User: The target is a TonB C-terminal domain-containing protein from Crocinitomicaceae.

Target sequence: MKKLNAILFFALFLTTTAFGQISGDVVKDNRKITTELPYVIEGHITGKITIQISVDALGDISSSKVLDDKSTIKSTPAKIKALNHVSKFKFEPGTWFPKFHQGEIVITMVRPN

Starting nanobody, numbered sequentially: QVQLQESGGGLVQAGGSLRLSCAASGRIPDFYENGWYRQAPGKERELVATIDFDGAIDYADSVRGRFTIARDNAKNTVYLQMNSLNPEDTAVYYCNAQQLNRRGFSFKNYWGQGTQVTVSS

This is the structural model for those sequences.
């Protein structure tokens, strides 16, 4: 009984925490992410960094850029860390997707203790 | 614009060696990482080796001790020395370059067209 309730709680929690972290054409076209990378990372400052992405037919991030007007962090080291982290995301491959498949990823940075 | 061209692939017997080259055209002063990847028929592309702009190197476990990545910045060329080849190394090998624009906070990822490596038993 308790193990079943714990499984349902984790599944529901994961579903609710995934909303709003990725947006754009990749979500509208239901293109699946194949990596299990966190959207919350540690850094020296707390805030959000929004990164525009372009995904190629292989599912790789072919380019990305920090969107300063959709970010709360201005720190150069924090932006570089988030950019490097997002570069490792991968999506399902497919030539039926747009050649430059657009999206946005929001990275939340938290300062540890 | 950056273009990558691989060369040095071919047919080799098991236990043999090959050296792959990846020449980059254009000016690439801000590469974050260079890498070699491979894809066998029916499999996903996998990482083989990387070298970052500081020169730190990482290898896939399956090639560690047999393969060596090196970068010659004067020639804008990245190499993969492949020794003790076995049939499981048969794949198309792709060169990768990742460029970071630190002033504009942007990233670009470049791939070569691939070179075939075939290892016969």
């Amino acid at each position: 009984m308790k193990k079943l309730n714990a499984i349902l709680f984790f599944a529901l929690f994961l579903t609710t925490t995934a909303f709003g972290q990725i947006s754009g054409d990749v979500v509208k076209d239901n293109r699946k992410i194949t990596t299990e990378l966190p959207y919350v990372i540690e850094g020296h400052i707390t805030g959000k960094i929004t990164i525009q992405i372009s995904v190629d037919a292989l599912g790789d991030i072919s380019s990305s850029k920090v969107l300063d007007d959709k970010s709360t962090i201005k720190s150069t080291p924090a932006k570089i860390k988030a950019l490097n982290h997002v570069s490792k995301f991968k999506f399902e491959p497919g030539t039926w997707f747009p050649k430059f498949h657009q999206g946005e990823i929001v990275i939340t940075m938290v300062r540890p203790n | 614009q950056v273009q990558l061209q691989e060369s040095g692939g071919g047919l080799v017997q098991a236990g043999g060696s090959l050296r792959l080259s990846c020449a980059a055209s254009g000016r690439i002063p801000d590469f974050y990482e260079n890498g070699w990847y491979r894809q066998a028929p029916g499999k996903e592309r996998e990482l083989v080796a990387t070298i970052d702009f500081d020169g730190a190197i990482d290898y896939a476990d399956s090639v560690r001790g047999r393969f060596t990545i090196a970068r010659d910045n004067a020639k804008n060329t990245v190499y993969l020395q492949m020794n003790s080849l076995n049939p499981e190394d048969t794949a198309v090998y792709y060169c990768n370059a990742q460029q970071l624009n630190r002033r504009g906070f942007s990233f670009k990822n470049y791939w070569g067209q691939g070179t075939q490596v075939t290892v016969s038993s």

Model: All structures and binding effects here are computed estimates that only experiments could confirm.

User: Where does the Ser106Asp variant land relative to the starting nanobody?

Model: Below it, by prediction. Ser106 in the binder's CDR3 loop rests against target Lys65. Aspartate might seem a natural partner for lysine, but the variant has no reliable pose, so contacts cannot explain the decline.

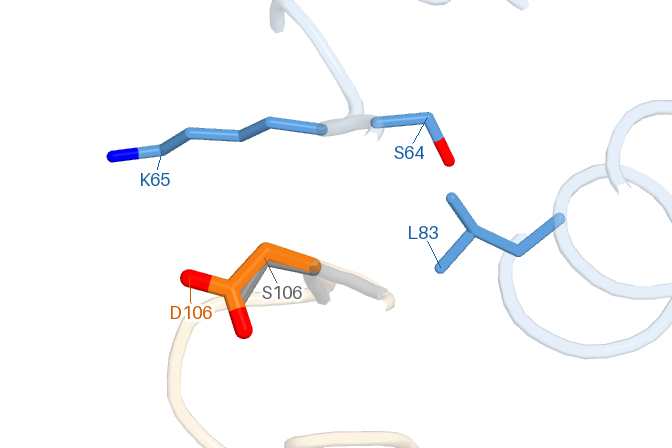
Ser106Asp near target Ser64, Lys65 and Leu83, with the old side chain gray, the new one orange and target residues blue. These views use one predicted model apiece and draw its polar contacts as dashes; the text goes by what most predictions agree on, which may be fewer bonds.

User: Would Tyr32Val, Phe105Arg and Phe107Tyr disrupt binding?

Model: Yes, predicted binding is badly disrupted. Tyr32 in CDR1 only grazes target Asn84, but CDR3's Phe105 packs against target Val66, Thr76, Lys79 and Ile80, and Phe107 against Leu83 and Ser87. Adding charge and polarity to this largely greasy surface may be costly, though no dependable pose emerges to check.

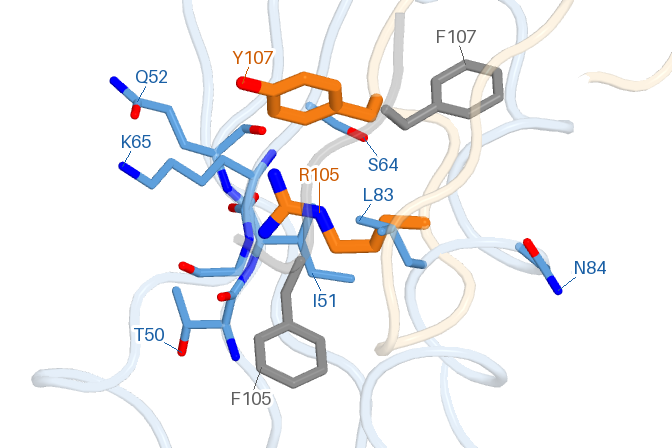
Phe105Arg and Phe107Tyr laid onto the earlier pose, near target Ser64, Val66, Leu83 and Asn84.

User: Should I expect Tyr32Thr, Phe105Ser and Phe107Leu to boost binding?

Model: No, expect a steep decline. The pose is again uncertain. Serine probably cannot cover the patch that Phe105 fills, but all three mutations remove aromatic rings, and their effects cannot be separated.

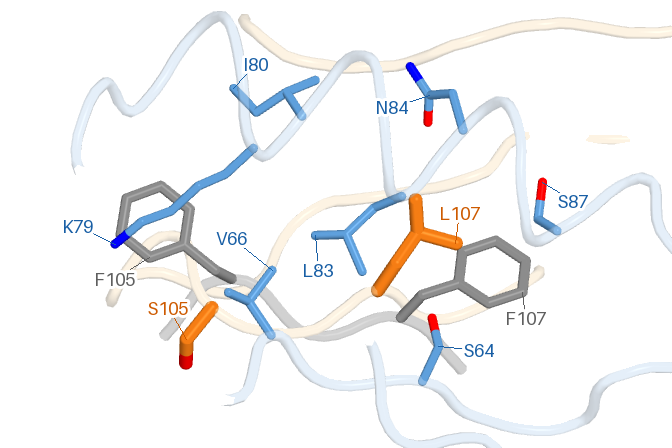
Phe107Leu and Phe105Ser near target Val66, Ile80, Leu83 and Ser87.

User: Does Phe107Met make the nanobody a weaker binder?

Model: No, it is predicted to be much stronger, and becomes the current lead. Methionine keeps the backbone hydrogen bond to target Ser64 and the packing on Leu83, while trading contact with Ser87 for Asn84. Binder Asn109 gains a hydrogen bond to the target's Ser87 backbone. A flexible hydrophobic chain probably fits this helix better than a rigid ring, even though binder Glu44 now approaches the like-charged target Glu36.

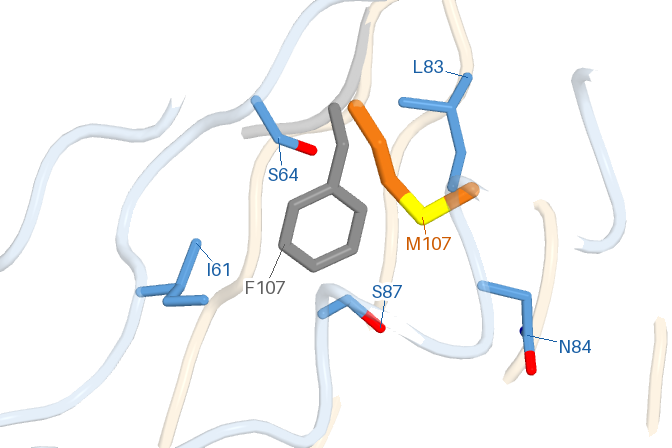
Phe107Met near target Ser64, Leu83, Asn84 and Ser87.

User: Where does Phe105Met land relative to the current lead?

Model: On par in the predictions, so it is not kept. Methionine preserves the backbone bond to target Val66 and the packing on Val66, Thr76 and Lys79. It also reaches Ile80, which Phe105 no longer packs against in the current lead. The ring appears dispensable here.

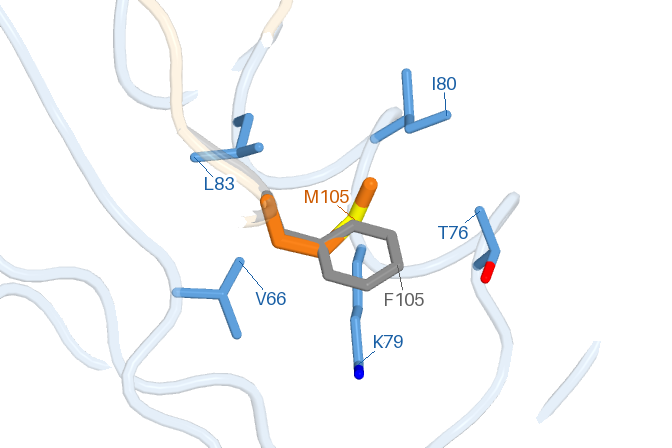
Phe105Met near target Val66, Thr76, Lys79 and Ile80.

User: Would Ser106Gln, Met107Asn and Lys108Leu disrupt binding?

Model: Yes, severely, according to the prediction. In CDR3, Gln106 still lies against target Lys65, and Leu108 packs on Ser63, which lysine only brushed. Asn107 keeps its backbone bond but loses the packing on target Leu83 and Asn84. That short, polar replacement is the likeliest cause, though it is not isolated.

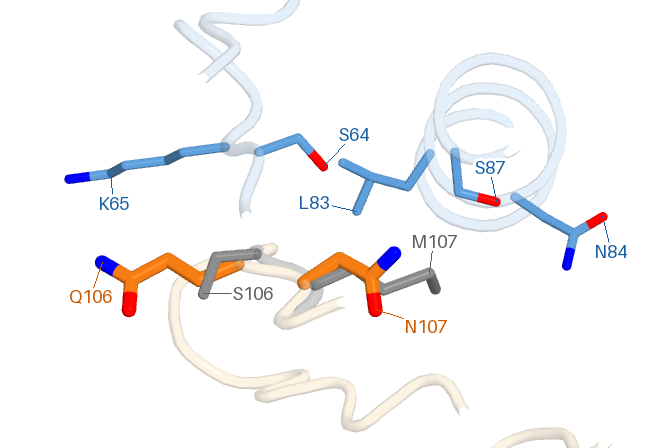
Met107Asn and Ser106Gln near target Ser64, Lys65, Leu83 and Asn84.

User: Should I expect a boost from Tyr32Trp, Glu33Ile and Phe105Tyr?

Model: No, expect a large drop. Tyr105 adds a hydrogen bond to target Thr76, but in CDR1, Tyr32's packing on target Ile80 and Glu33's hydrogen bond to Asn84 both vanish. The pose shifts, and framework contacts with target Lys88 and Lys90 go too. Losing CDR1's hold on the helix plausibly outweighs the new bond.

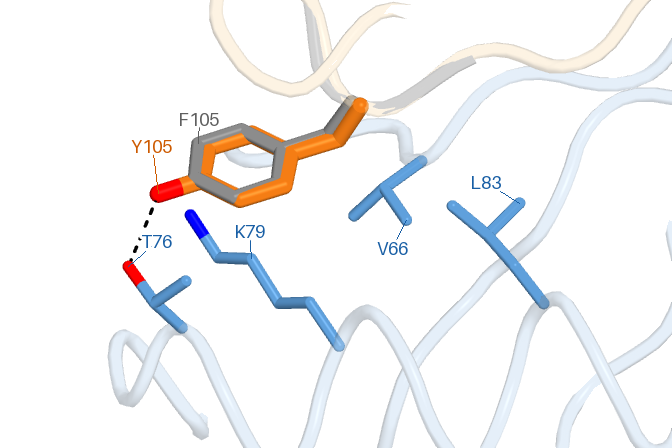
Phe105Tyr near target Val66, Thr76 and Lys79.

User: Do Pro29Ser, Gly104Ser and Phe105Met make it a weaker binder?

Model: No, a stronger one by prediction, and this becomes the current lead. Position 29 in CDR1 still has no lasting target contact, and 104 in CDR3 still just grazes target Lys65. Met105 reaches target Ile80, while binder Tyr32 and Gln98 gain packing on Asn84. Since Phe105Met alone was neutral, the serines may help by altering loop shape, alone or together with it.

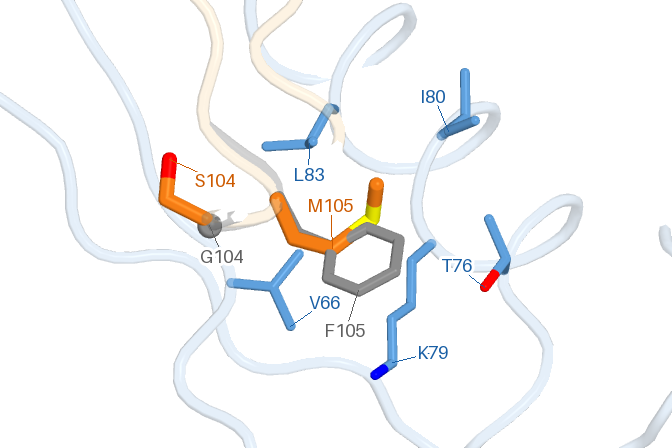
Phe105Met and Gly104Ser near target Val66, Thr76, Lys79 and Ile80.

User: Where does a variant with Arg102Leu, Ser106Asp and Met107Asn land?

Model: Far below the current lead in predicted binding. Leu102 in CDR3 turns a glancing contact with target Ile80 into packing, and Asp106 forms a salt bridge with Lys65. Yet Asn107 again gives up target Leu83, suggesting that the new contacts cannot replace this hydrophobic one. Asp106 was also unfavorable alone.

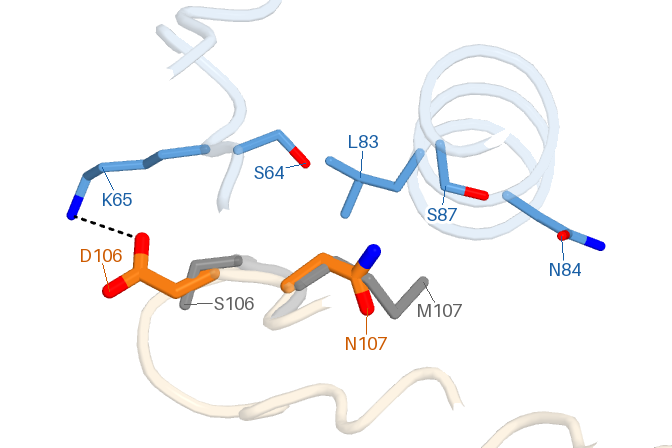
Met107Asn and Ser106Asp near target Ser64, Lys65 and Leu83.

User: Would Tyr32Arg, Ser104Arg and Ser106Gly disrupt binding?

Model: Yes, modelled binding weakens. Arg32 only skims target Ile80 and Asn84, where tyrosine packed. Arg104 puts positive charge beside target Lys65, and Gly106 has no side chain to rest on that lysine. Binder Glu33 and Gln98 also lose their hydrogen bonds to Asn84. Any of these could contribute.

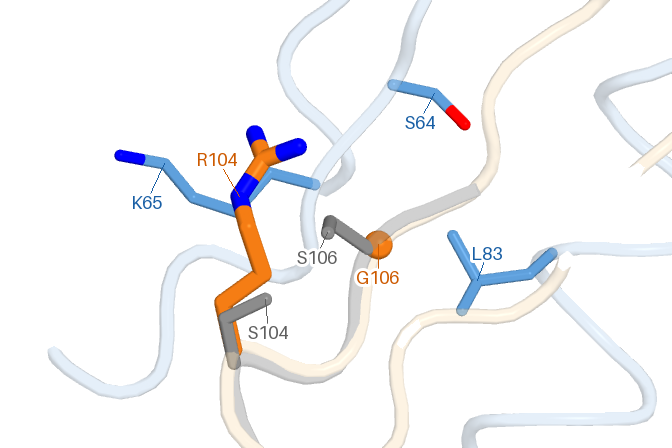
Ser106Gly and Ser104Arg near target Ser64, Lys65 and Leu83.

User: Should I expect Tyr32Pro, Leu100Tyr and Lys108Arg to boost binding?

Model: No, expect a sharp decline. Tyr100 in CDR3 extends leucine's packing on target Ile80 to Leu83, and Arg108 stays as peripheral as lysine. Pro32, however, loses target Ile80 and Asn84, and binder Gln98 stops packing on the helix. Proline may both remove a useful surface and distort CDR1.

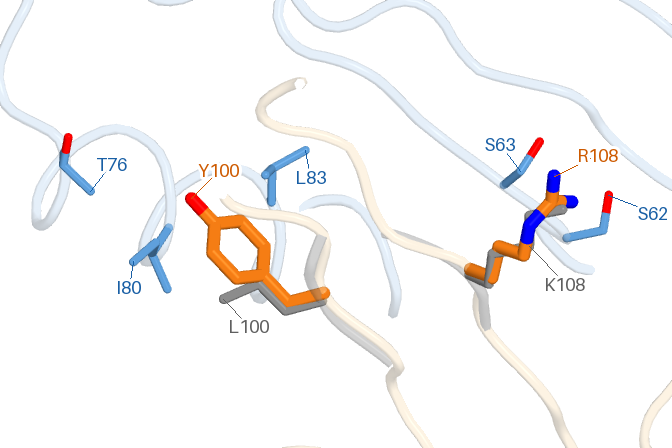
Leu100Tyr and Lys108Arg near target Ser62, Ser63, Ile80 and Leu83.

User: Does Leu100Met weaken the binder?

Model: Yes, it is predicted to be weaker. Methionine keeps target Ile80 and adds Leu83, and binder Gln98 gains a hydrogen bond to Ser87, so the contacts do not explain it. Leucine's branched, less flexible shape may simply suit this spot.

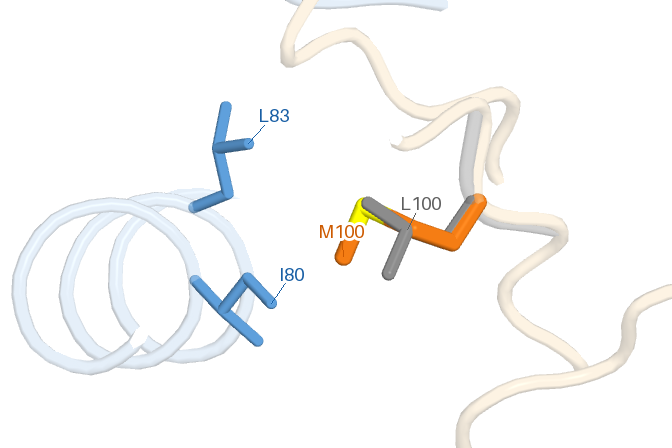
Leu100Met near target Ile80 and Leu83.

User: Where do Glu33Asp, Leu100Ile and Met107Ile land against the current lead?

Model: Far below it, by prediction. The shorter Asp33 loses glutamate's hydrogen bond to target Asn84 and salt bridge with Lys88. Ile100 leaves target Ile80, and binder Tyr32 comes off the helix, although Ile107 still packs on Leu83. Reach and branching seem to matter even when the chemistry is conserved.

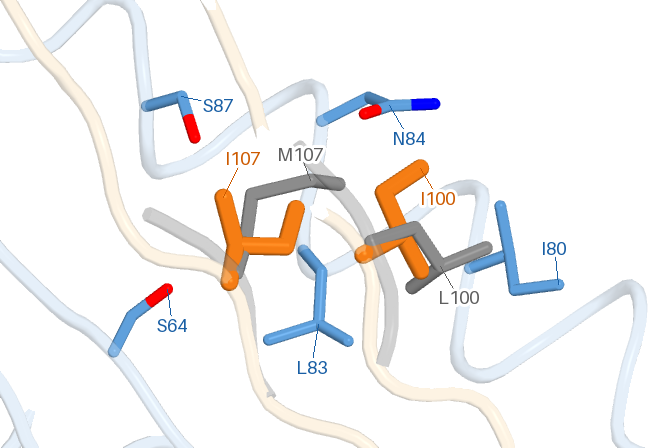
Met107Ile and Leu100Ile near target Ser64, Ile80, Leu83 and Asn84.

User: Would Gln98Thr, Met105Tyr and Ser106Asn disrupt binding?

Model: Yes, predicted binding falls. Thr98 in CDR3 keeps the hydrogen bond to target Asn84 but loses glutamine's packing on Asn84 and Ser87. Tyr105 retains methionine's contacts and adds a hydrogen bond to target Thr76, while Asn106 stays against Lys65. The shorter side chain at 98 may be responsible, though other contacts are gained and the cause is uncertain.

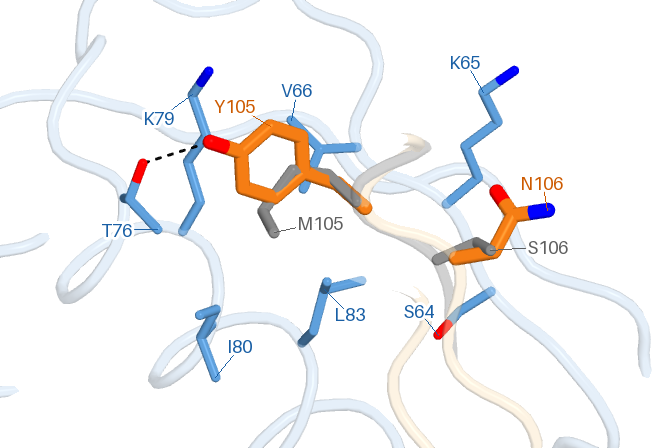
Met105Tyr and Ser106Asn near target Lys65, Val66, Thr76 and Ile80.

User: Should I expect a boost from Ile28Thr, Phe31Ile and Asn109Gln?

Model: Yes, a boost is predicted, making this the current lead. CDR1 positions 28 and 31 have no lasting target contact before or after. In CDR3, Gln109 keeps the hydrogen bonds to the backbones of target Ile61, Ser62 and Ser87, and its packing moves from Ser62 to Ser87. Binder Met107 regains Asn84. The longer amide may span this gap better, but the CDR1 mutations could also help indirectly.

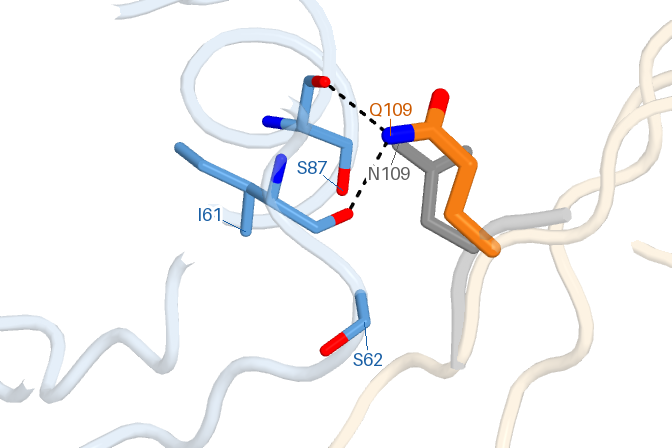
Asn109Gln near target Ile61, Ser62 and Ser87.

User: Do Leu100Arg, Arg102Asn and Met107Phe make it a weaker binder?

Model: Yes, much weaker in the prediction. Arg100 trades packing on target Ile80 for a hydrogen bond to Asn84, and Asn102 remains marginal. Phe107 contacts target Ser87 instead of Leu83 and Asn84, while binder Tyr32 and Glu33 lose their packing and hydrogen bond on the helix. This fits the earlier preference for methionine at 107, though the other mutations may share the blame.

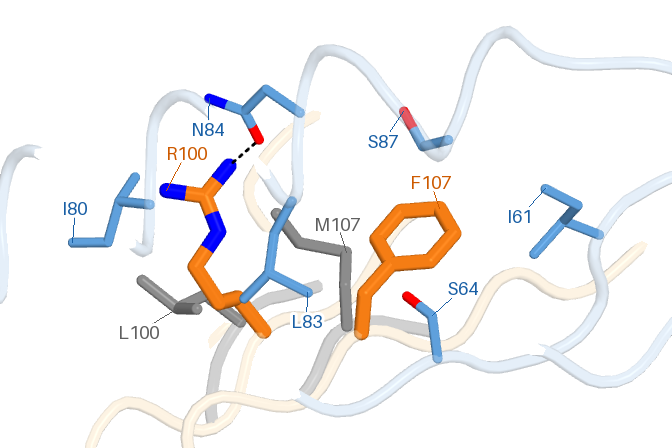
Met107Phe and Leu100Arg near target Ile80, Leu83, Asn84 and Ser87.

User: Which design is best overall, and what does this target want?

Model: The best carries Ile28Thr, Pro29Ser, Phe31Ile, Gly104Ser, Phe105Met, Phe107Met and Asn109Gln. It is predicted to bind far better than the start, with a confidently modelled interface.

Final sequence: QVQLQESGGGLVQAGGSLRLSCAASGRTSDIYENGWYRQAPGKERELVATIDFDGAIDYADSVRGRFTIARDNAKNTVYLQMNSLNPEDTAVYYCNAQQLNRRSMSMKQYWGQGTQVTVSS

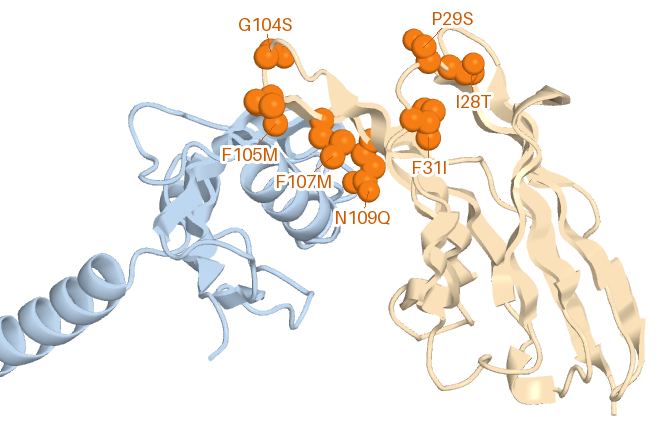
The final complex, with the target pale blue, the binder pale orange and side chains that differ from the start as orange spheres.

The predictions favor a CDR3 that pairs its backbone at 105, 107 and 109 with target Val66, Ser64 and Ser62, while laying hydrophobic side chains on the neighboring helix. Methionine at 107, against target Leu83, is the clearest single gain. Position 105 takes methionine or phenylalanine, 100 prefers leucine against target Ile80, and 106 does best as serine.

Around that core, the favored design keeps Tyr32 on target Ile80 and Asn84, Glu33 reaching Asn84 and Lys88, Gln98 bonded to Asn84, and Gln109 bridging Ile61 and Ser87. Framework Arg45 and Trp111 meet target Asp60.

The predictions argue against aspartate at 106 and, from combined mutations only, against polar residues at 107, small or charged ones at 105, positive charge beside target Lys65, and replacing Tyr32 or Glu33. An extra hydrogen bond or salt bridge does not appear to repay lost packing on the helix.